Redesigning a minibinder for a helix-turn-helix domain

The target was a helix-turn-helix DNA binding domain protein.

Target sequence: MPPHQLPSRALSVVDASGVPRRDIATSLGISATTLNRRLSGESPFKADELVGLANILGVKPSELL

Starting binder: SRKEEEFERRLAELAAVFPIVSPDILVYVILKEAGPSEEEAERFTSRYAPDVKNYSPELRAALEDIAEEMERRLKEILSQ

The predicted pose of the binder on its target:
């Protein structure tokens, strides 16, 4: 069995924030489906999306890595 | 060229460690670390991360935090 993979820090921070993902997606200008793909690691965050997410959540961008 | 091959290898290494970030962030970090000539930096940016030239000063400042954290984690990985 491969080593245990932890959820991304971005996923964990979003889940802990209590901010609805739909509201986050709207603020970033992406669909909720796209946001979910970003958080799962299926597609990477663009720079403005990652920094925008940090701003929405009130954290430093590095906390999302 | 040899410098291009080294850049591409570094880009692939960072992408494997940080799958959540797009290549434009990774290129920004590599160029910050390596300090290539202005001509090389523009060529790599144009090829791999064309949006970097349009980053606002605010976005660039925020990316410094990301760059510092990536460097810190890579050093930790290599020290293990």
């Amino acid at each position: 069995m491969p080593p245990h993979q932890l959820p991304s820090r971005a996923l964990s921070v979003v889940d802990a924030s209590g901010v609805p993902r739909r509201d986050i997606a709207t603020s970033l200008g992406i669909s909720a489906t796209t946001l979910n793909r970003r958080l799962s690691g299926e597609s990477p965050f663009k720079a403005d999306e990652l920094v925008g997410l940090a701003n929405i959540l009130g954290v430093k961008p590095s906390e999302l890595l | 060229s040899r410098k291009e091959e080294e850049f591409e290898r570094r880009l692939a290494e960072l992408a494997a460690v940080f799958p959540i970030v797009s290549p434009d962030i990774l290129v920004y970090v590599i160029l910050k670390e390596a300090g290539p000539s202005e001509e090389e930096a523009e060529r790599f940016t144009s090829r791999y991360a064309p949006d970097v030239k349009n980053y606002s000063p605010e976005l660039r400042a925020a990316l410094e935090d990301i760059a510092e954290e990536m460097e810190r984690r890579l050093k930790e990985i290599l020290s293990q």

All structures and outcomes here reflect a computer model's reading of the interface, not laboratory measurements.

The first variant, I66→M/M70→F, was a poorer predicted binder than the start, which remained the working design. In the binder's fourth helix, I66 had rested against target L50 and P61, while M70 only grazed target L65. The variant could not be placed reliably on the target, so the part each change played is unknown.

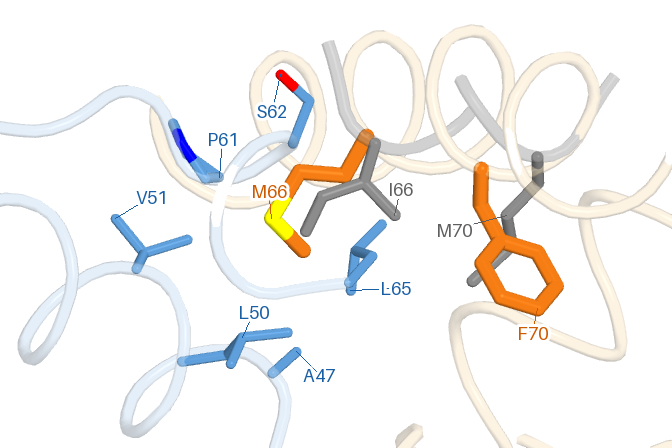
I66→M/M70→F near target L50, P61 and L65, with old side chains gray, new ones orange and target residues blue. Here and below, any dashes link polar atoms that lie close in one sampled model; the description keeps to bonds found in a majority of the models.

With I20→E/A62→I, computed binding went down. Binder I20, in a loop, had lain against target F45 and shared a backbone hydrogen bond with it, and binder A62 had met target V51. No dependable arrangement emerged, though a charge beside the nonpolar F45 ring is a plausible liability.

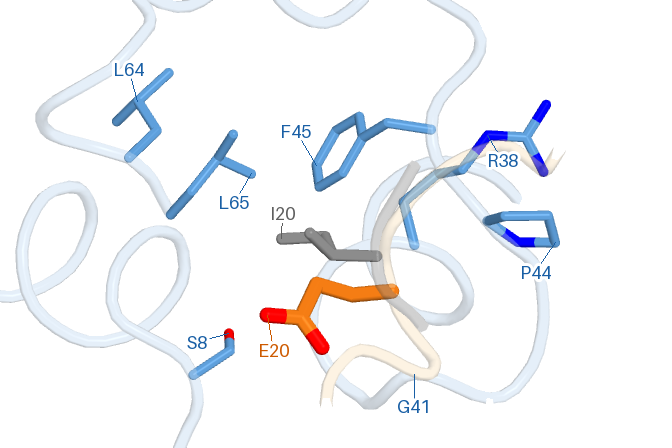
I20→E near target S8, P44 and F45.

Predicted affinity fell sharply for L59→W/M70→W. Binder L59 had covered target A47 and V51 from the fourth helix. Two tryptophans may have been too bulky for this face, but the modelled complex was too uncertain to show it.

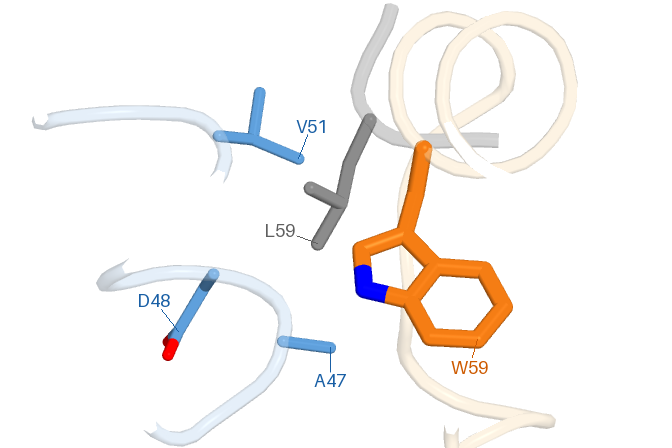
L59→W beside target A47, D48 and V51.

D65→E left computed binding about the same and was not kept. The longer acid, also in the fourth helix, still touched target S62 and hydrogen bonded to it, backbone included. Binder D24 gained a hydrogen bond to the backbone of target A47, without evident benefit.

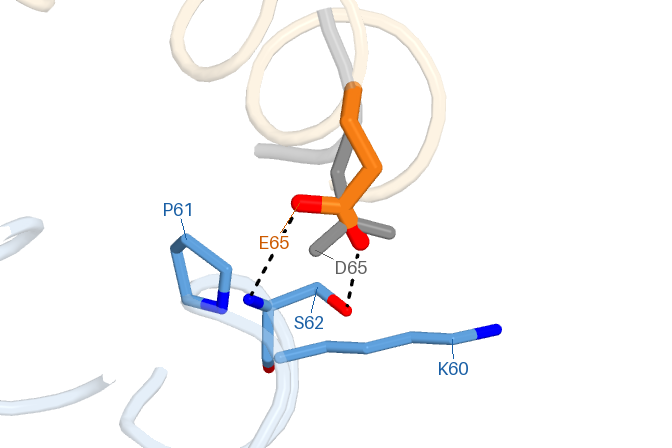
D65→E beside target K60, P61 and S62.

L59→A also made little difference to predicted affinity and was set aside. Alanine lost target A47 and scarcely reached V51, and binder S22 lost some contact with target P44 and F45. Binder E58 may have compensated by meeting target V51 and hydrogen bonding to N55.

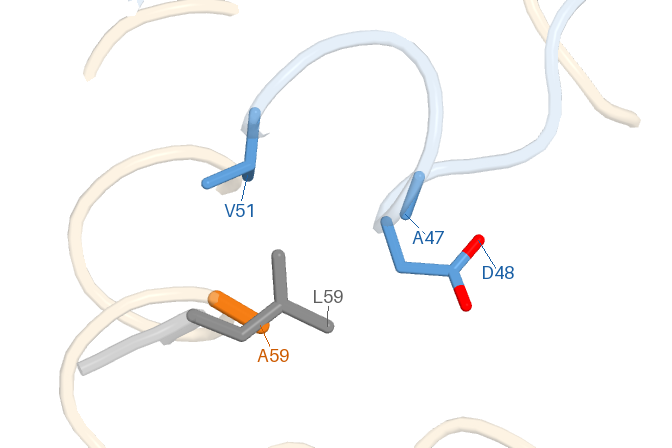
L59→A with target A47, D48 and V51.

A62→L/M70→R was expected to be a much weaker binder. It enlarged the small side chain facing target V51 and put a charge at a position near the nonpolar target L65. Either could be unfavorable, but there was no trustworthy model of the complex to separate them.

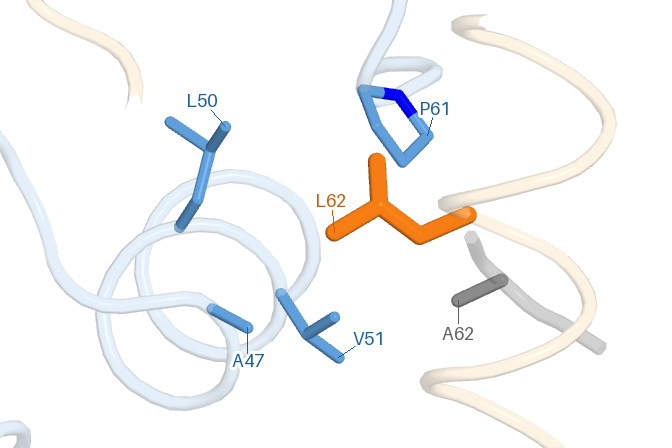
A62→L near target L50, V51 and P61.

Y28→F/D65→E was a better predicted binder and became the working design. Binder E65 preserved the hydrogen bonds to target S62, binder D24 met target A47 and bonded to its backbone, and binder L59 reached target D48. Since D65→E alone had been neutral, the gain points to Y28→F or to the combination. Neither ring at position 28, in the second helix, had lasting contact with the target, so removing the hydroxyl may have acted within the binder.

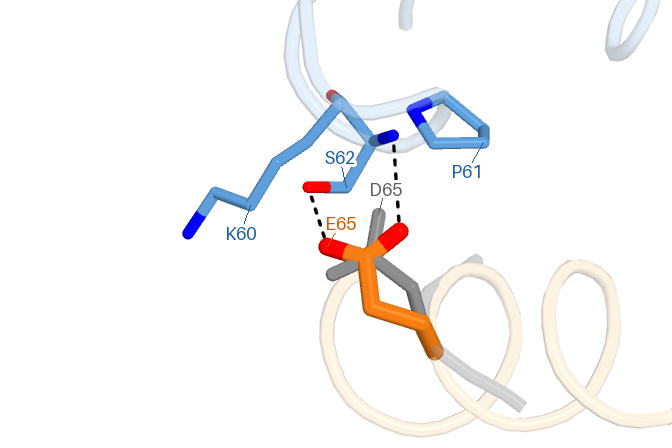
D65→E facing target K60, P61 and S62.

I20→L/R73→L was predicted to impair binding relative to this new working design. Binder L20 kept the backbone bond to target F45 but no longer nestled against F45 or L65. In the fourth helix, L73 removed a positive charge near target R9, yet also gave up a hydrogen bond to the backbone of target L65. Any relief from repulsion was apparently outweighed.

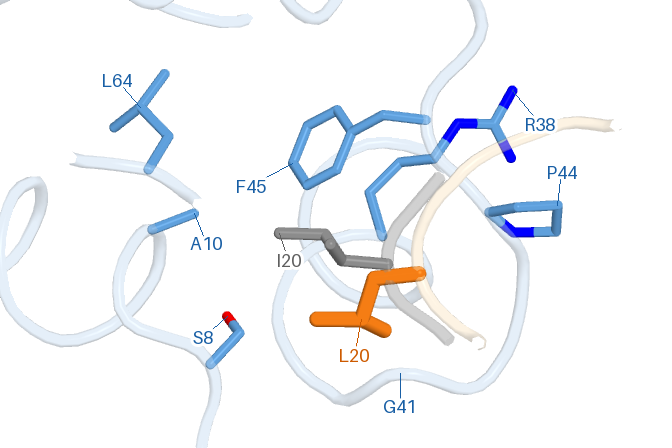
I20→L near target S8, P44 and F45.

Computed binding dropped steeply with E65→F/I66→M. Binder M66 kept target P61 and exchanged L65 for L50, but F65 made no consistent contact, and binder D24 let go of target A47. A phenyl ring cannot replace the hydrogen bonds to target S62, which probably contributed to the loss.

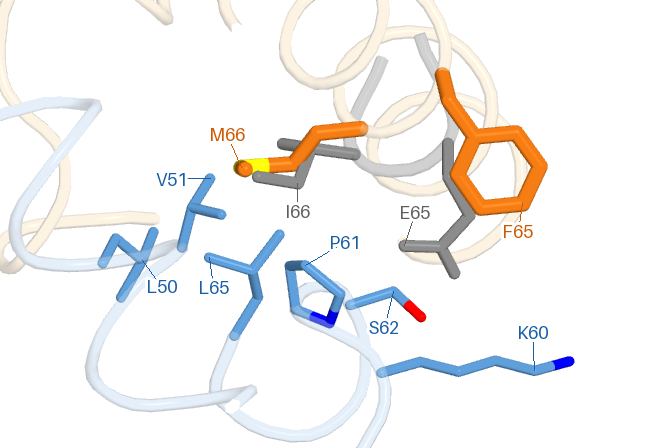
E65→F/I66→M near target L50, P61 and S62.

S22→W lowered predicted affinity. At this binder loop position, tryptophan retained contact with target P44, added K46 and kept the backbone pairing with F45. It lost serine's side-chain hydrogen bond to the F45 backbone. That loss, or the bulk of the ring so close to the target's main chain, may have cost more than the added contact returned.

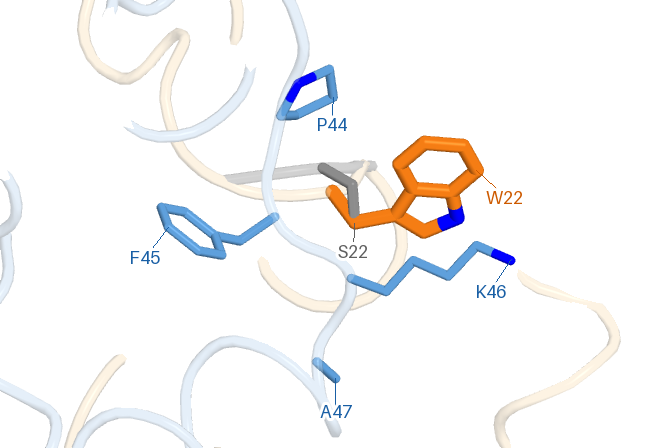
S22→W beside target P44, F45 and K46.

V21→L raised predicted affinity and was carried forward. Valine in the binder loop had only skimmed target P44, F45, L50 and L65. Leucine settled against L65, and binder I25 gained target K46, although binder I66 lost L65 and binder L59 lost target D48. The extra carbon seems to have given the loop enough reach to use this nonpolar patch.

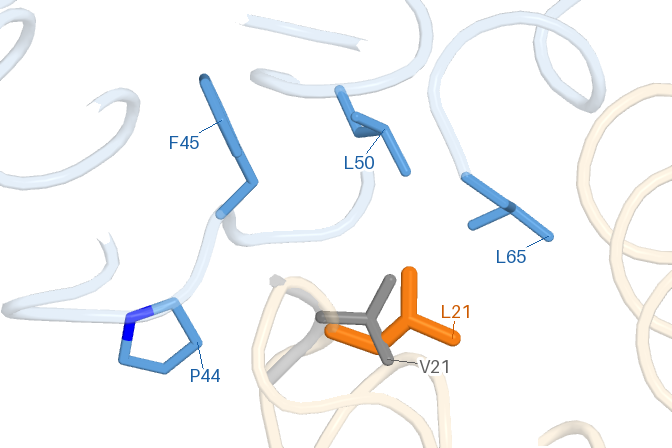
V21→L among target P44, F45, L50 and L65.

Against the working design with L21, I20→Q/I25→S was a far poorer predicted binder. Binder Q20 held only the backbone bond to target F45. In the second helix, I25 had spanned target K46, A47 and L50, whereas serine hardly reached A47. Both changes replaced hydrocarbon with polar groups, probably leaving the target's greasy surface poorly covered.

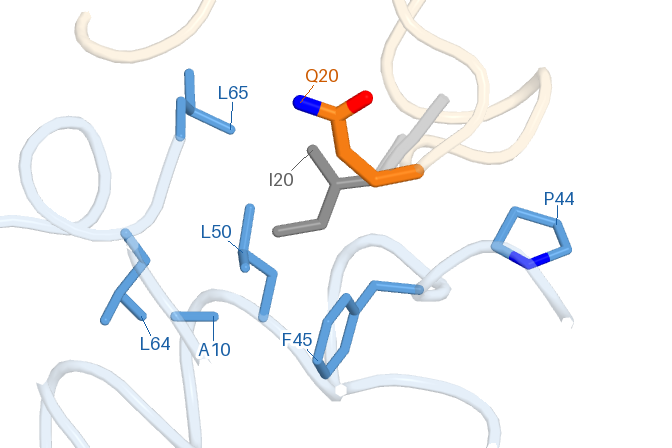
I20→Q near target F45, L64 and L65.

For I20→K/E65→D, computed binding went far down. Binder K20 kept its backbone bond to target F45 but leaned on S8 instead, while binder D65 maintained the bonds to target S62. The two acids had been interchangeable earlier, so lysine is the likelier cause, though it was not tested alone.

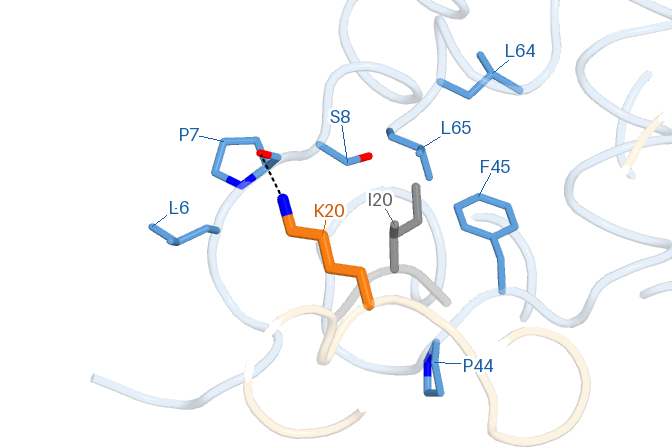
I20→K near target S8, F45 and L65.

D24→N/L63→K was predicted to impair binding severely. Binder D24, in the second helix, had formed a salt bridge with target K46 and a hydrogen bond to the A47 backbone, and neutral asparagine kept neither. In the fourth helix, K63 lost leucine's contact with target A47. Making the binder more positive near target K46 may have compounded these losses.

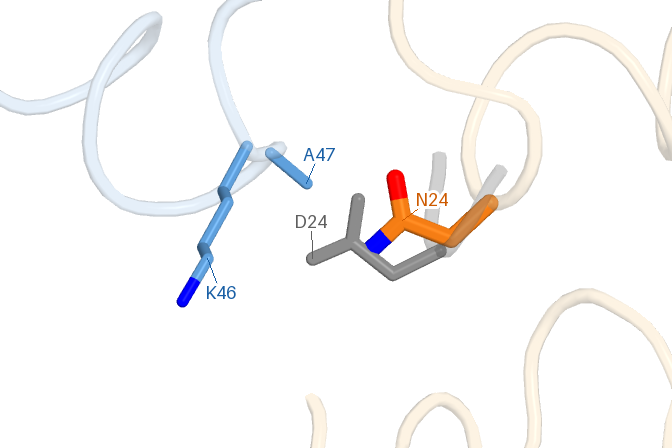
D24→N beside target K46 and A47.

I25→L/E69→Y was expected to be a weaker binder. Binder L25 retained target A47 but lost K46 and L50, and neighboring D24 lost its hold on A47. Binder Y69 lay against target S62 and L65, as glutamate had. This suggests that isoleucine's branching suits position 25, although the tyrosine may share responsibility.

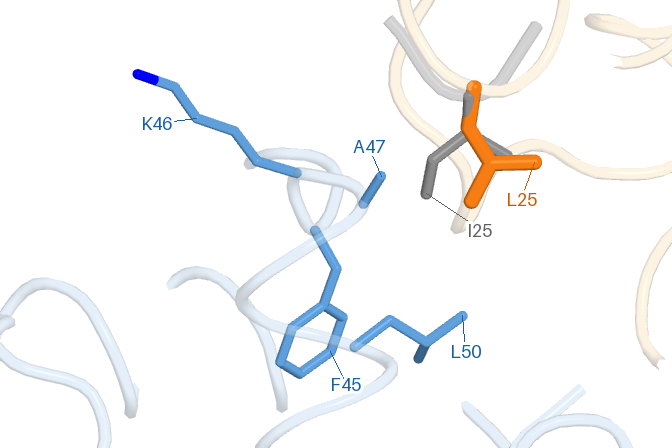
I25→L near target K46, A47 and L50.

Predicted affinity fell a long way with L21→V/E69→Q. Returning to valine loosened the binder loop's contact with target L65, and Q69, in the fourth helix, kept target S62 but also lost L65. Binder M70 now touched that leucine, apparently without making up the difference.

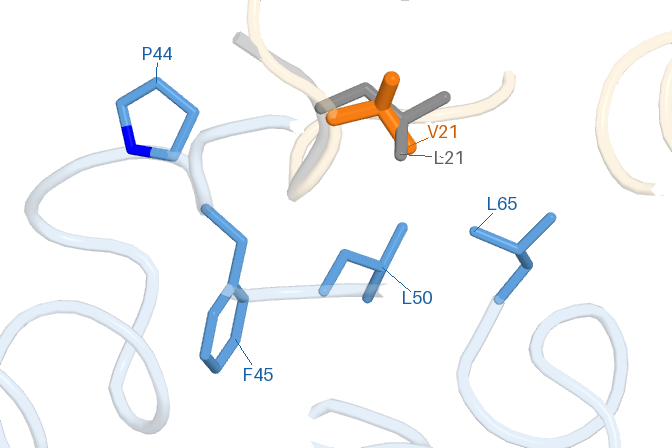
L21→V among target P44, F45, L50 and L65.

With S22→G/E65→N, computed binding went up, and both changes were kept. Binder G22 gave up serine's side-chain hydrogen bond and its contacts with target P44 and K46, retaining the backbone pairing with F45. Binder N65 bonded to target S62 without needing a charge. Binder R73 stopped resting on target L65, but binder V17 and F18 now met target L6, with V17 adding a backbone hydrogen bond. Glycine may have let the loop adjust, which would implicate bulk in the earlier tryptophan result, but neither change was tested alone.

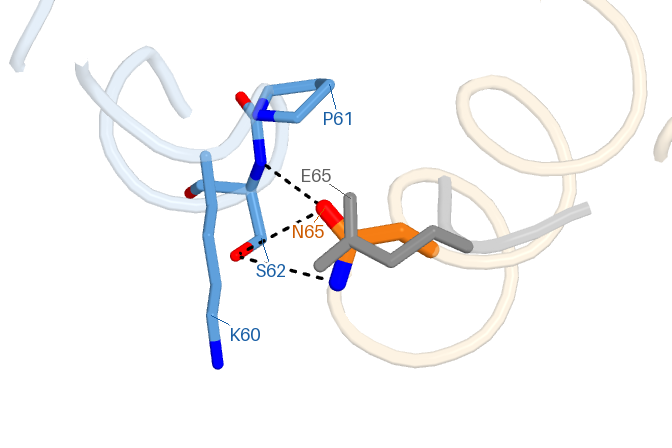
E65→N beside target K60, P61 and S62.

That variant was the best overall and a far better predicted binder than the start, from which it differed by V21→L/S22→G/Y28→F/D65→N.

Final binder: SRKEEEFERRLAELAAVFPILGPDILVFVILKEAGPSEEEAERFTSRYAPDVKNYSPELRAALENIAEEMERRLKEILSQ

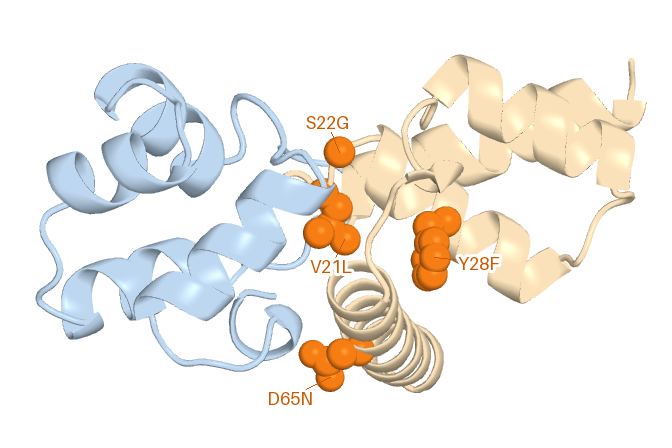
The final complex, with the target pale blue, the binder pale orange and side chains that differ from the start as orange spheres.

For this target, the predictions favored a binder loop that pairs its backbone with target F45 and covers the surrounding nonpolar surface. On the binder, that meant isoleucine at 20, leucine at 21 to reach target L65, and a small residue at 22, with V17 and F18 extending the interface to target L6. In the second helix, they favored aspartate at 24 near target K46 and A47, isoleucine at 25 reaching target L50, and phenylalanine at 28, outside the direct contacts.

Along the binder's fourth helix, the favored design had nonpolar A62, L63 and I66 against target V51, A47 and P61, a hydrogen bonding side chain at 65 for target S62, and E69 and R73 near target L65. Position 59 tolerated alanine. The predictions argued against polar or charged residues at 20, tryptophan at 22, losing the acid at 24, an aromatic ring at 65, and bulkier residues at 59, 62 or 70. Apart from the tryptophan at 22, those warnings come from paired changes and are less certain for any single position.